Researcher: The target is a metalloregulator of the ArsR/SmtB transcription factor family, from Corynebacterium: MHEDKKLRNGSPKRVPSDHVHVPAITESGSLELAAAEVLKLLADPTRIRIILTLGKAEEMSVNEISATVAKRPATVSQHLAKMRLARMVTTRHQGTSVYYSLTDEHAIQLISEAMNQAEHAVSAEALSRTHTHDN

The starting design is a 72-residue minibinder: MTLLEAVDELADRFAEAVEEGEDNDTFEDILNEVTEDFSEDDAYILADLASTRLADLGNPSAYEKFREMLAQ

Where do they meet?

Modeller: All structures and outcomes here are computed predictions, and none comes from an experiment. The site spans a helical face of the target, including A74, S77, Q78, A81, K82, R84 and L85, and a neighbouring strand-and-loop region with H93, T96, V98 and Y100. Binder helix 1 lies on the helical face, helix 4 meets the strands and loop, and helix 3 spans both. From helix 3, D48 forms a salt bridge with target R84, and D56 hydrogen-bonds to target S77 and Y100.

Researcher: What does T52D, in binder helix 3, do?

Modeller: The variant ranks worse than the start. Threonine rests against target V98, and aspartate keeps that contact while adding a hydrogen bond to target H93. However, binder Y63 loses its own hydrogen bond to H93, and binder R67 loses contact with it. The new bond seems to displace more useful interactions.

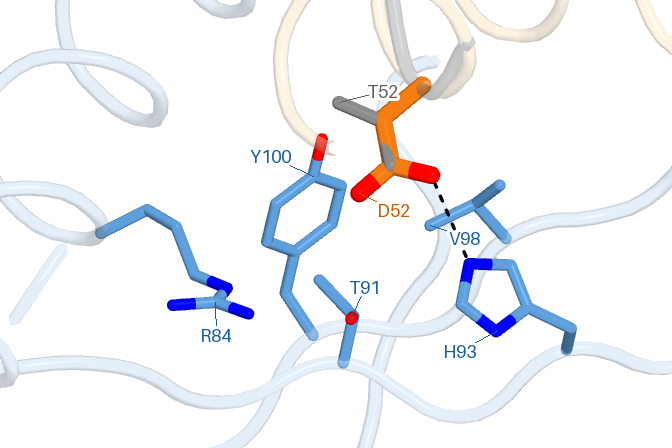
T52D, with the old side chain in gray, the new one in orange, and target residues including H93 and V98 in blue. Each close-up shows one of several predicted models, with close polar atoms joined by dashes; the text follows the consensus of the predictions, so the two can differ.

Researcher: And L49E, in the same helix?

Modeller: The modelled interface deteriorates. Leucine lies against target A81 and R84, whereas with glutamate the binder cannot be placed reliably. A negative charge near arginine may look attractive, but this spot probably needs a nonpolar side chain.

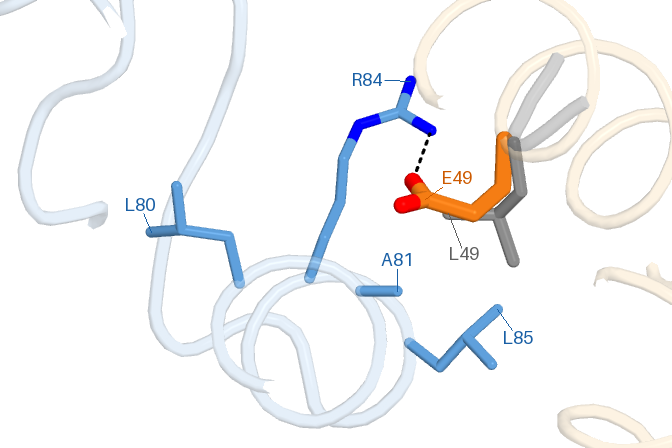
L49E beside target L80, A81, R84 and L85.

Researcher: What about L3A, in binder helix 1?

Modeller: It is expected to hurt. Leucine makes a hydrophobic contact with target L85, and the alanine variant has no dependable binding pose. A methyl group is presumably too short to do the same job.

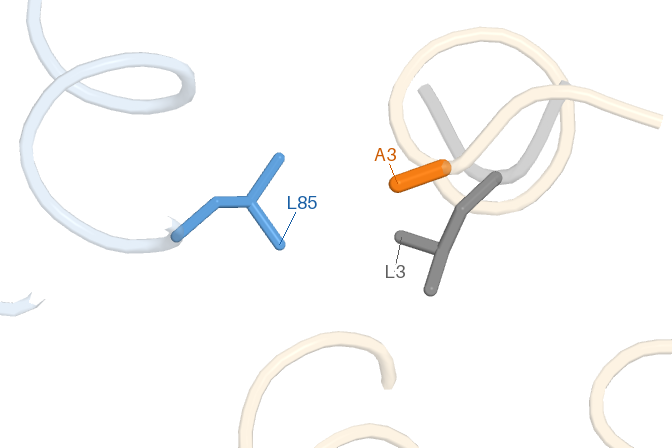
L3A next to target L85.

Researcher: How does L57F in helix 3 fare?

Modeller: Predicted affinity is far lower. Leucine sits against target A74, while phenylalanine leaves the binder's placement uncertain. The rigid ring may not fit there, though no trustworthy structure shows a clash.

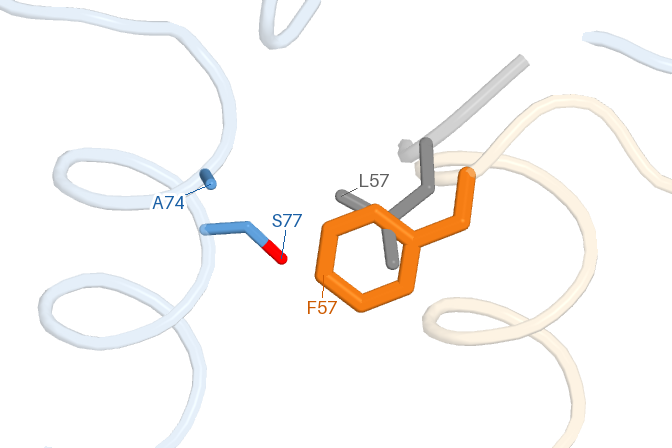
L57F near target A74 and S77.

Researcher: What happens with A55S, also in helix 3?

Modeller: The modelled interface improves, making this variant the current lead. Serine keeps alanine's contact with target V98 and adds hydrogen bonds to the backbone of target T96 and V98. A small hydroxyl plausibly satisfies exposed backbone groups without crowding them. Elsewhere, binder R53 gains a hydrogen bond to the backbone of target A74, and binder R67 eases away from target H93.

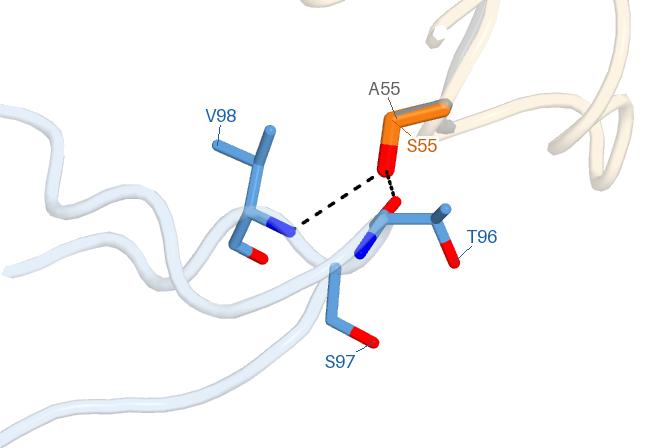
A55S alongside target T96, S97 and V98.

Researcher: What does L4F do in helix 1?

Modeller: It ranks worse than the current lead. Leucine here touches target A81 and K82. Phenylalanine keeps both and reaches target L85, which binder I45 now also leans on. These added contacts don't explain the decline, and they show that touching more of the target need not help.

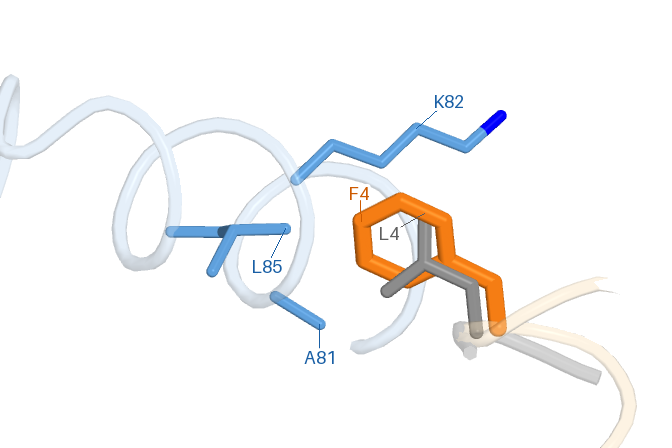
L4F with target A81, K82 and L85.

Researcher: And R67L, in binder helix 4?

Modeller: The modelled interaction gets much weaker. Arginine only grazes target H93, and leucine makes no lasting contact with the target. So small a loss doesn't account for so large a drop. Arginine's charge or its role within the binder might matter.

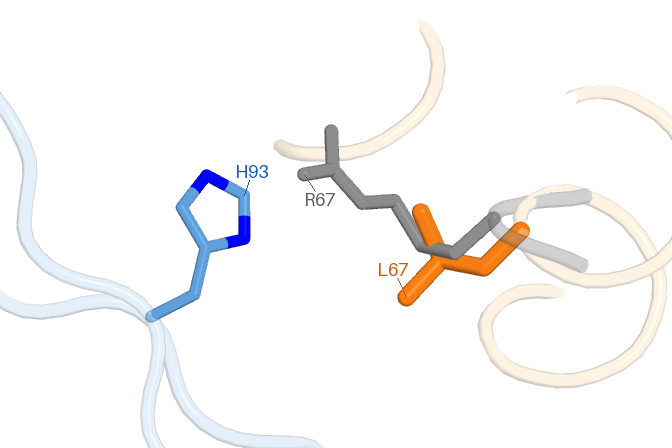
R67L near target H93.

Researcher: What about N59V, in the binder loop between helices 3 and 4?

Modeller: This replacement is expected to hurt. Neither side chain holds a contact with the target, and binder R67 actually settles back against target H93, so the interface offers no explanation. Asparagine can adopt turn conformations that valine resists, which might matter in this loop.

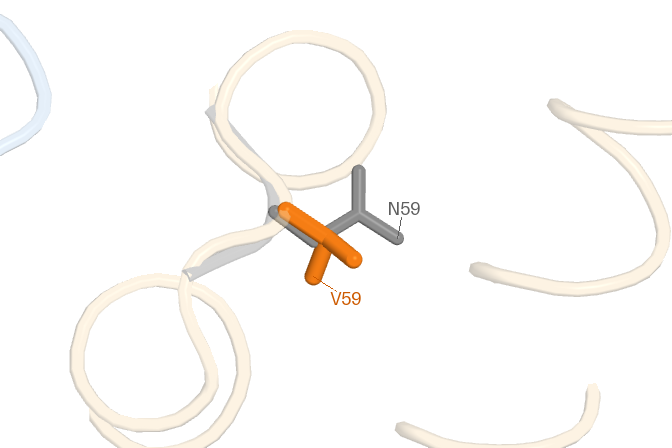
N59V, with no target residue close enough to be drawn.

Researcher: How does I45M in helix 3 compare?

Modeller: Predicted affinity is higher, and the current lead now carries both A55S and I45M. Isoleucine only brushes target L85, while methionine rests against both L85 and R84. Its longer, flexible side chain seems to close a gap that the branched one leaves open.

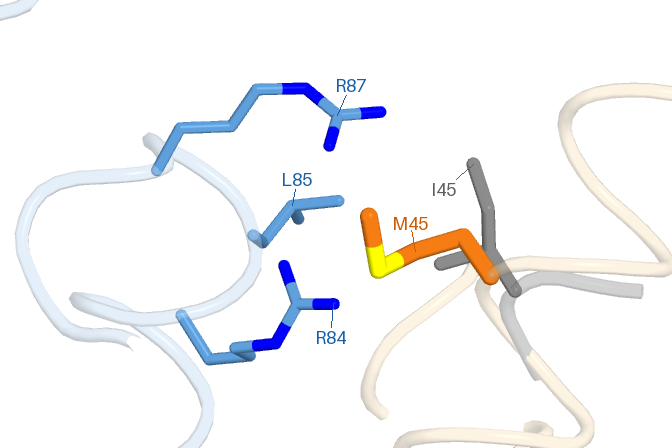
I45M beside target R84, L85 and R87.

Researcher: What is the effect of R53M, further along that helix?

Modeller: The modelled interface improves greatly, and R53M joins the current lead. Arginine hydrogen-bonds to target S77 and the backbone of A74, whereas methionine only lightly touches target S77 and A81. The gains appear in binder helix 1, where V7 meets target A81, and D8 forms a hydrogen bond with target Q78 and a salt bridge with K82.

There are losses too: binder L4 leaves target A81, binder M45 leaves target R84, and binder S55 gives up its bond to the backbone of target V98. A reasonable inference is that removing the bulky, charged arginine lets helix 1 settle more favorably on the target.

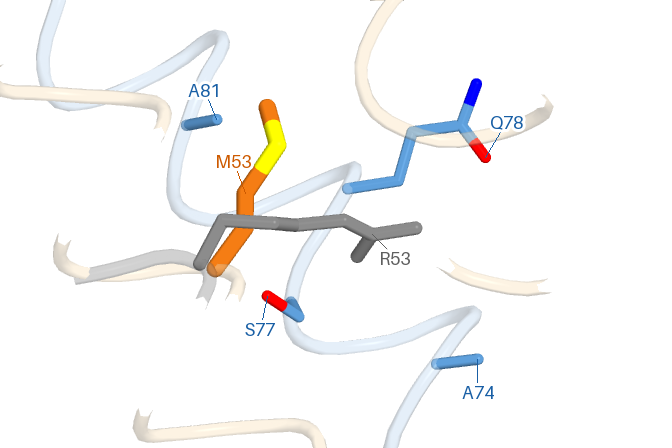
R53M among target A74, S77, Q78 and A81.

Researcher: What does L4F do in this background?

Modeller: It ranks about level with the current lead, which stays as it is. Leucine and phenylalanine both lie against target K82 and L85. The ring's earlier penalty evidently depends on its surroundings, but it brings a benefit in neither setting.

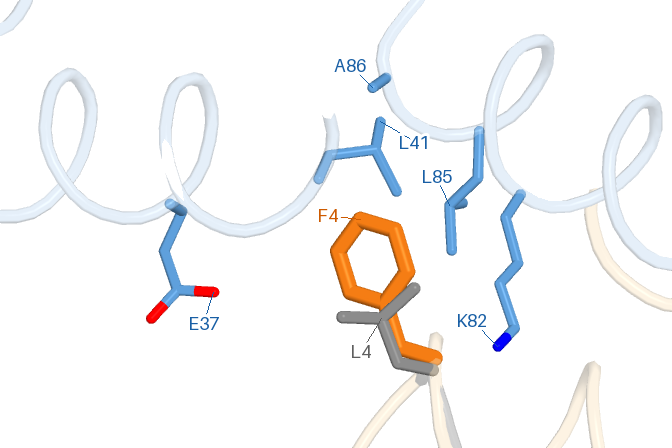
L4F with target residues including L41, K82 and L85.

Researcher: And L57M in helix 3?

Modeller: Predicted affinity is essentially unchanged. Methionine preserves leucine's contact with target A74. A flexible chain may fit where a ring struggles, although the phenylalanine variant has a different background.

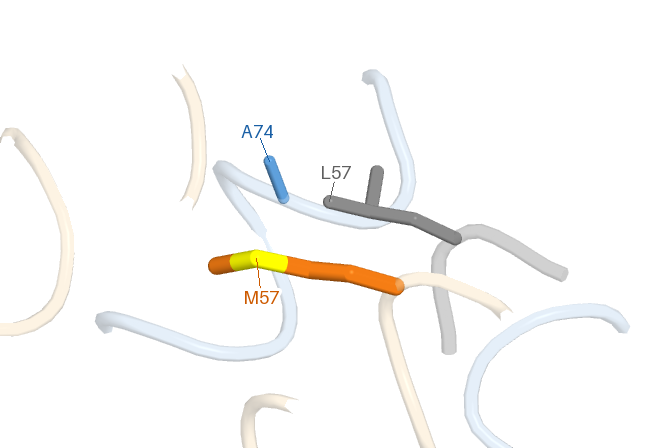
L57M next to target A74.

Researcher: What about L49I?

Modeller: The modelled interaction is about as strong as in the current lead. Leucine contacts target R84 and L85, and isoleucine keeps both while adding A81. Together with the glutamate result, this suggests that nonpolar character matters more here than exact branching.

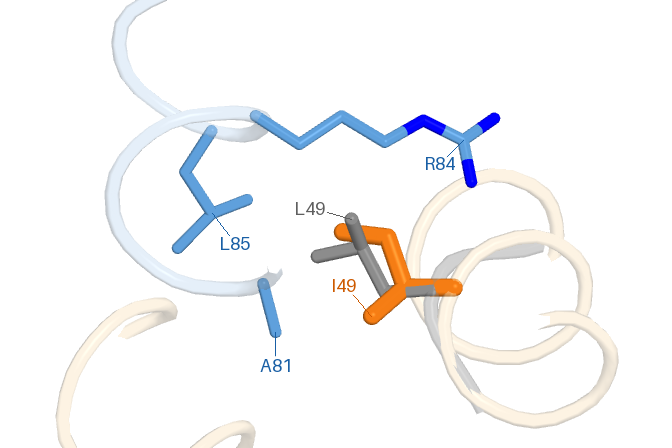
L49I against target A81, R84 and L85.

Researcher: How does D8N in helix 1 fare?

Modeller: It ranks far worse. Asparagine keeps aspartate's hydrogen bond to target Q78 but, being neutral, loses the salt bridge to target K82. Binder V7 also comes off target A81, binder A11 comes off Q78, and binder T52 loses a hydrogen bond to target R84. The salt bridge probably helps hold helix 1 in place.

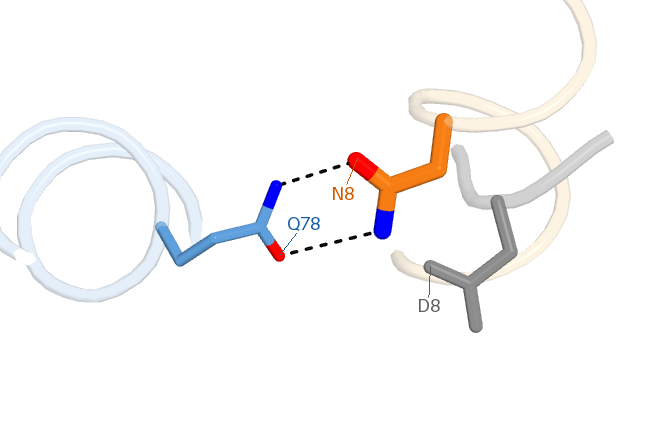
D8N near target Q78, with the old binder laid onto the new pose.

Researcher: And D8E at the same position?

Modeller: The modelled interface deteriorates sharply. Glutamate also keeps the bond to target Q78, yet loses the salt bridge to K82 despite its charge. The pose shifts, and binder L4, V7 and A11 part from target L85, A81 and Q78, respectively. The two replacements suggest that this position needs both aspartate's charge and its short reach.

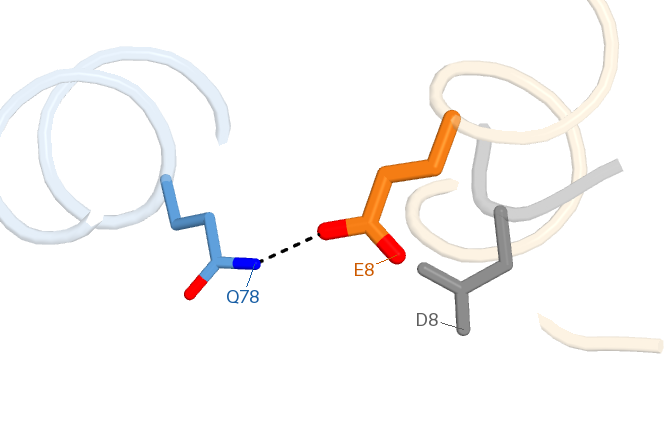
D8E near target Q78, with the old binder superimposed on the new pose.

Researcher: What happens with L4M?

Modeller: It is expected neither to help nor to hurt appreciably. Methionine touches target K82 and L85 just as leucine does. In the current lead, this position appears to accept several large nonpolar side chains.

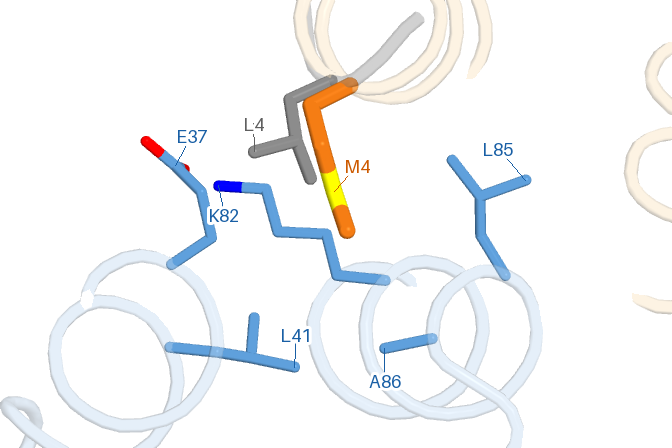
L4M with target residues including L41, K82 and L85.

Researcher: What does E64A do in helix 4?

Modeller: The ranking hardly moves. Glutamate rests against target T96, and alanine has no persistent target contact. That contact therefore seems to contribute little.

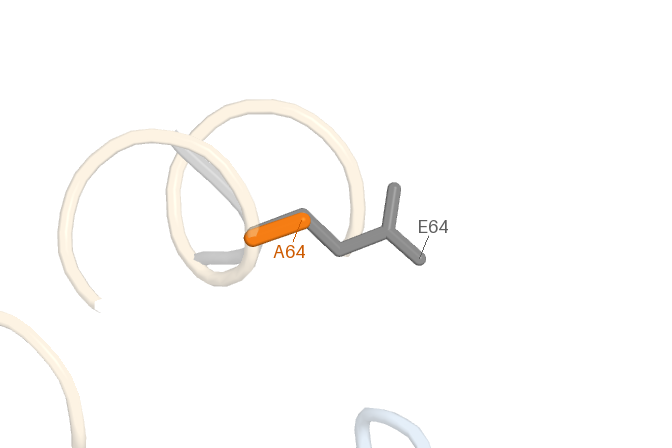
E64A, with the old binder laid onto the new pose and no target residue near enough to be drawn.

Researcher: How about A11M in helix 1?

Modeller: Predicted affinity stays about the same. Alanine touches target Q78, and methionine extends to A74 and S77 as well. There is apparently room for a larger side chain, but filling it brings no clear gain.

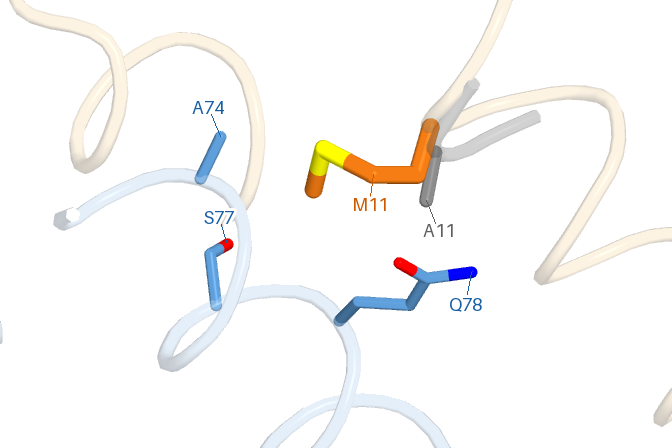
A11M beside target A74, S77 and Q78.

Researcher: And T35I, in binder helix 2?

Modeller: The modelled interface is neither better nor worse to any real degree. Neither threonine nor isoleucine keeps in touch with the target, which fits a position away from the site.

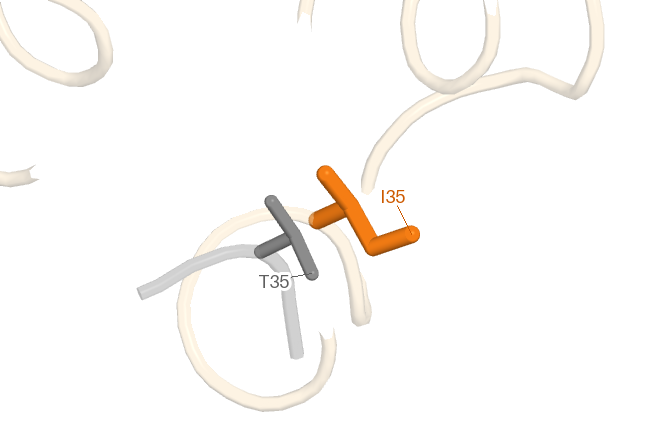
T35I, with no target residue close enough to be shown.

Researcher: Which design comes out best overall?

Modeller: The one carrying I45M, R53M and A55S. It ranks far better than the start, and its interface is predicted with confidence. Its sequence is: MTLLEAVDELADRFAEAVEEGEDNDTFEDILNEVTEDFSEDDAYMLADLASTMLSDLGNPSAYEKFREMLAQ

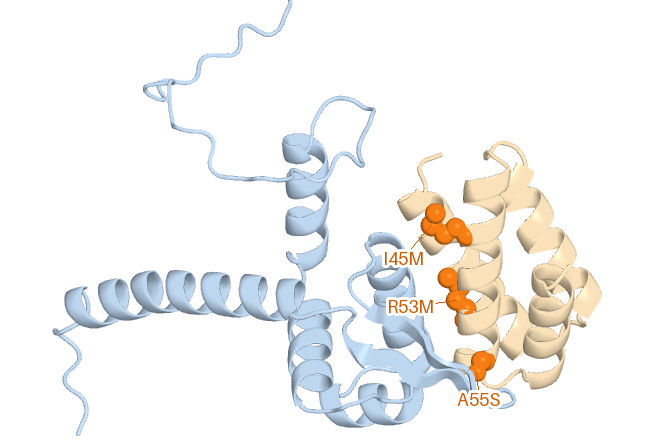
The whole final complex, with the target in pale blue, the binder in pale orange and the side chains that differ from the start as orange spheres.

Researcher: So what does this target want from a binder?

Modeller: The predictions favor nonpolar cover over target A81, L85 and the adjoining parts of K82 and R84. On the binder, that means leucine at 3, a large nonpolar residue at 4, valine at 7, methionine at 45 and leucine or isoleucine at 49. Leucine or methionine at 57 suits target A74. At 53, methionine is strongly favored over arginine, apparently through better seating of helix 1.

The favored polar contacts are closely fitted ones: binder D8 with target Q78 and K82, and binder S55 with the backbone of target T96. Binder D48 pairs with target R84, D56 with S77 and Y100, and Y63 with H93, both at the start and in the final design, though no variant tests them directly. Binder T52, N59 and R67 are best kept, the latter two for reasons the contacts leave unclear, while positions 11, 35 and 64 tolerate the replacements tried.

The predictions argue against shrinking binder position 3 to alanine, placing an acid at 49 or 52, putting an aromatic ring at 57, and either neutralizing or lengthening the aspartate at 8.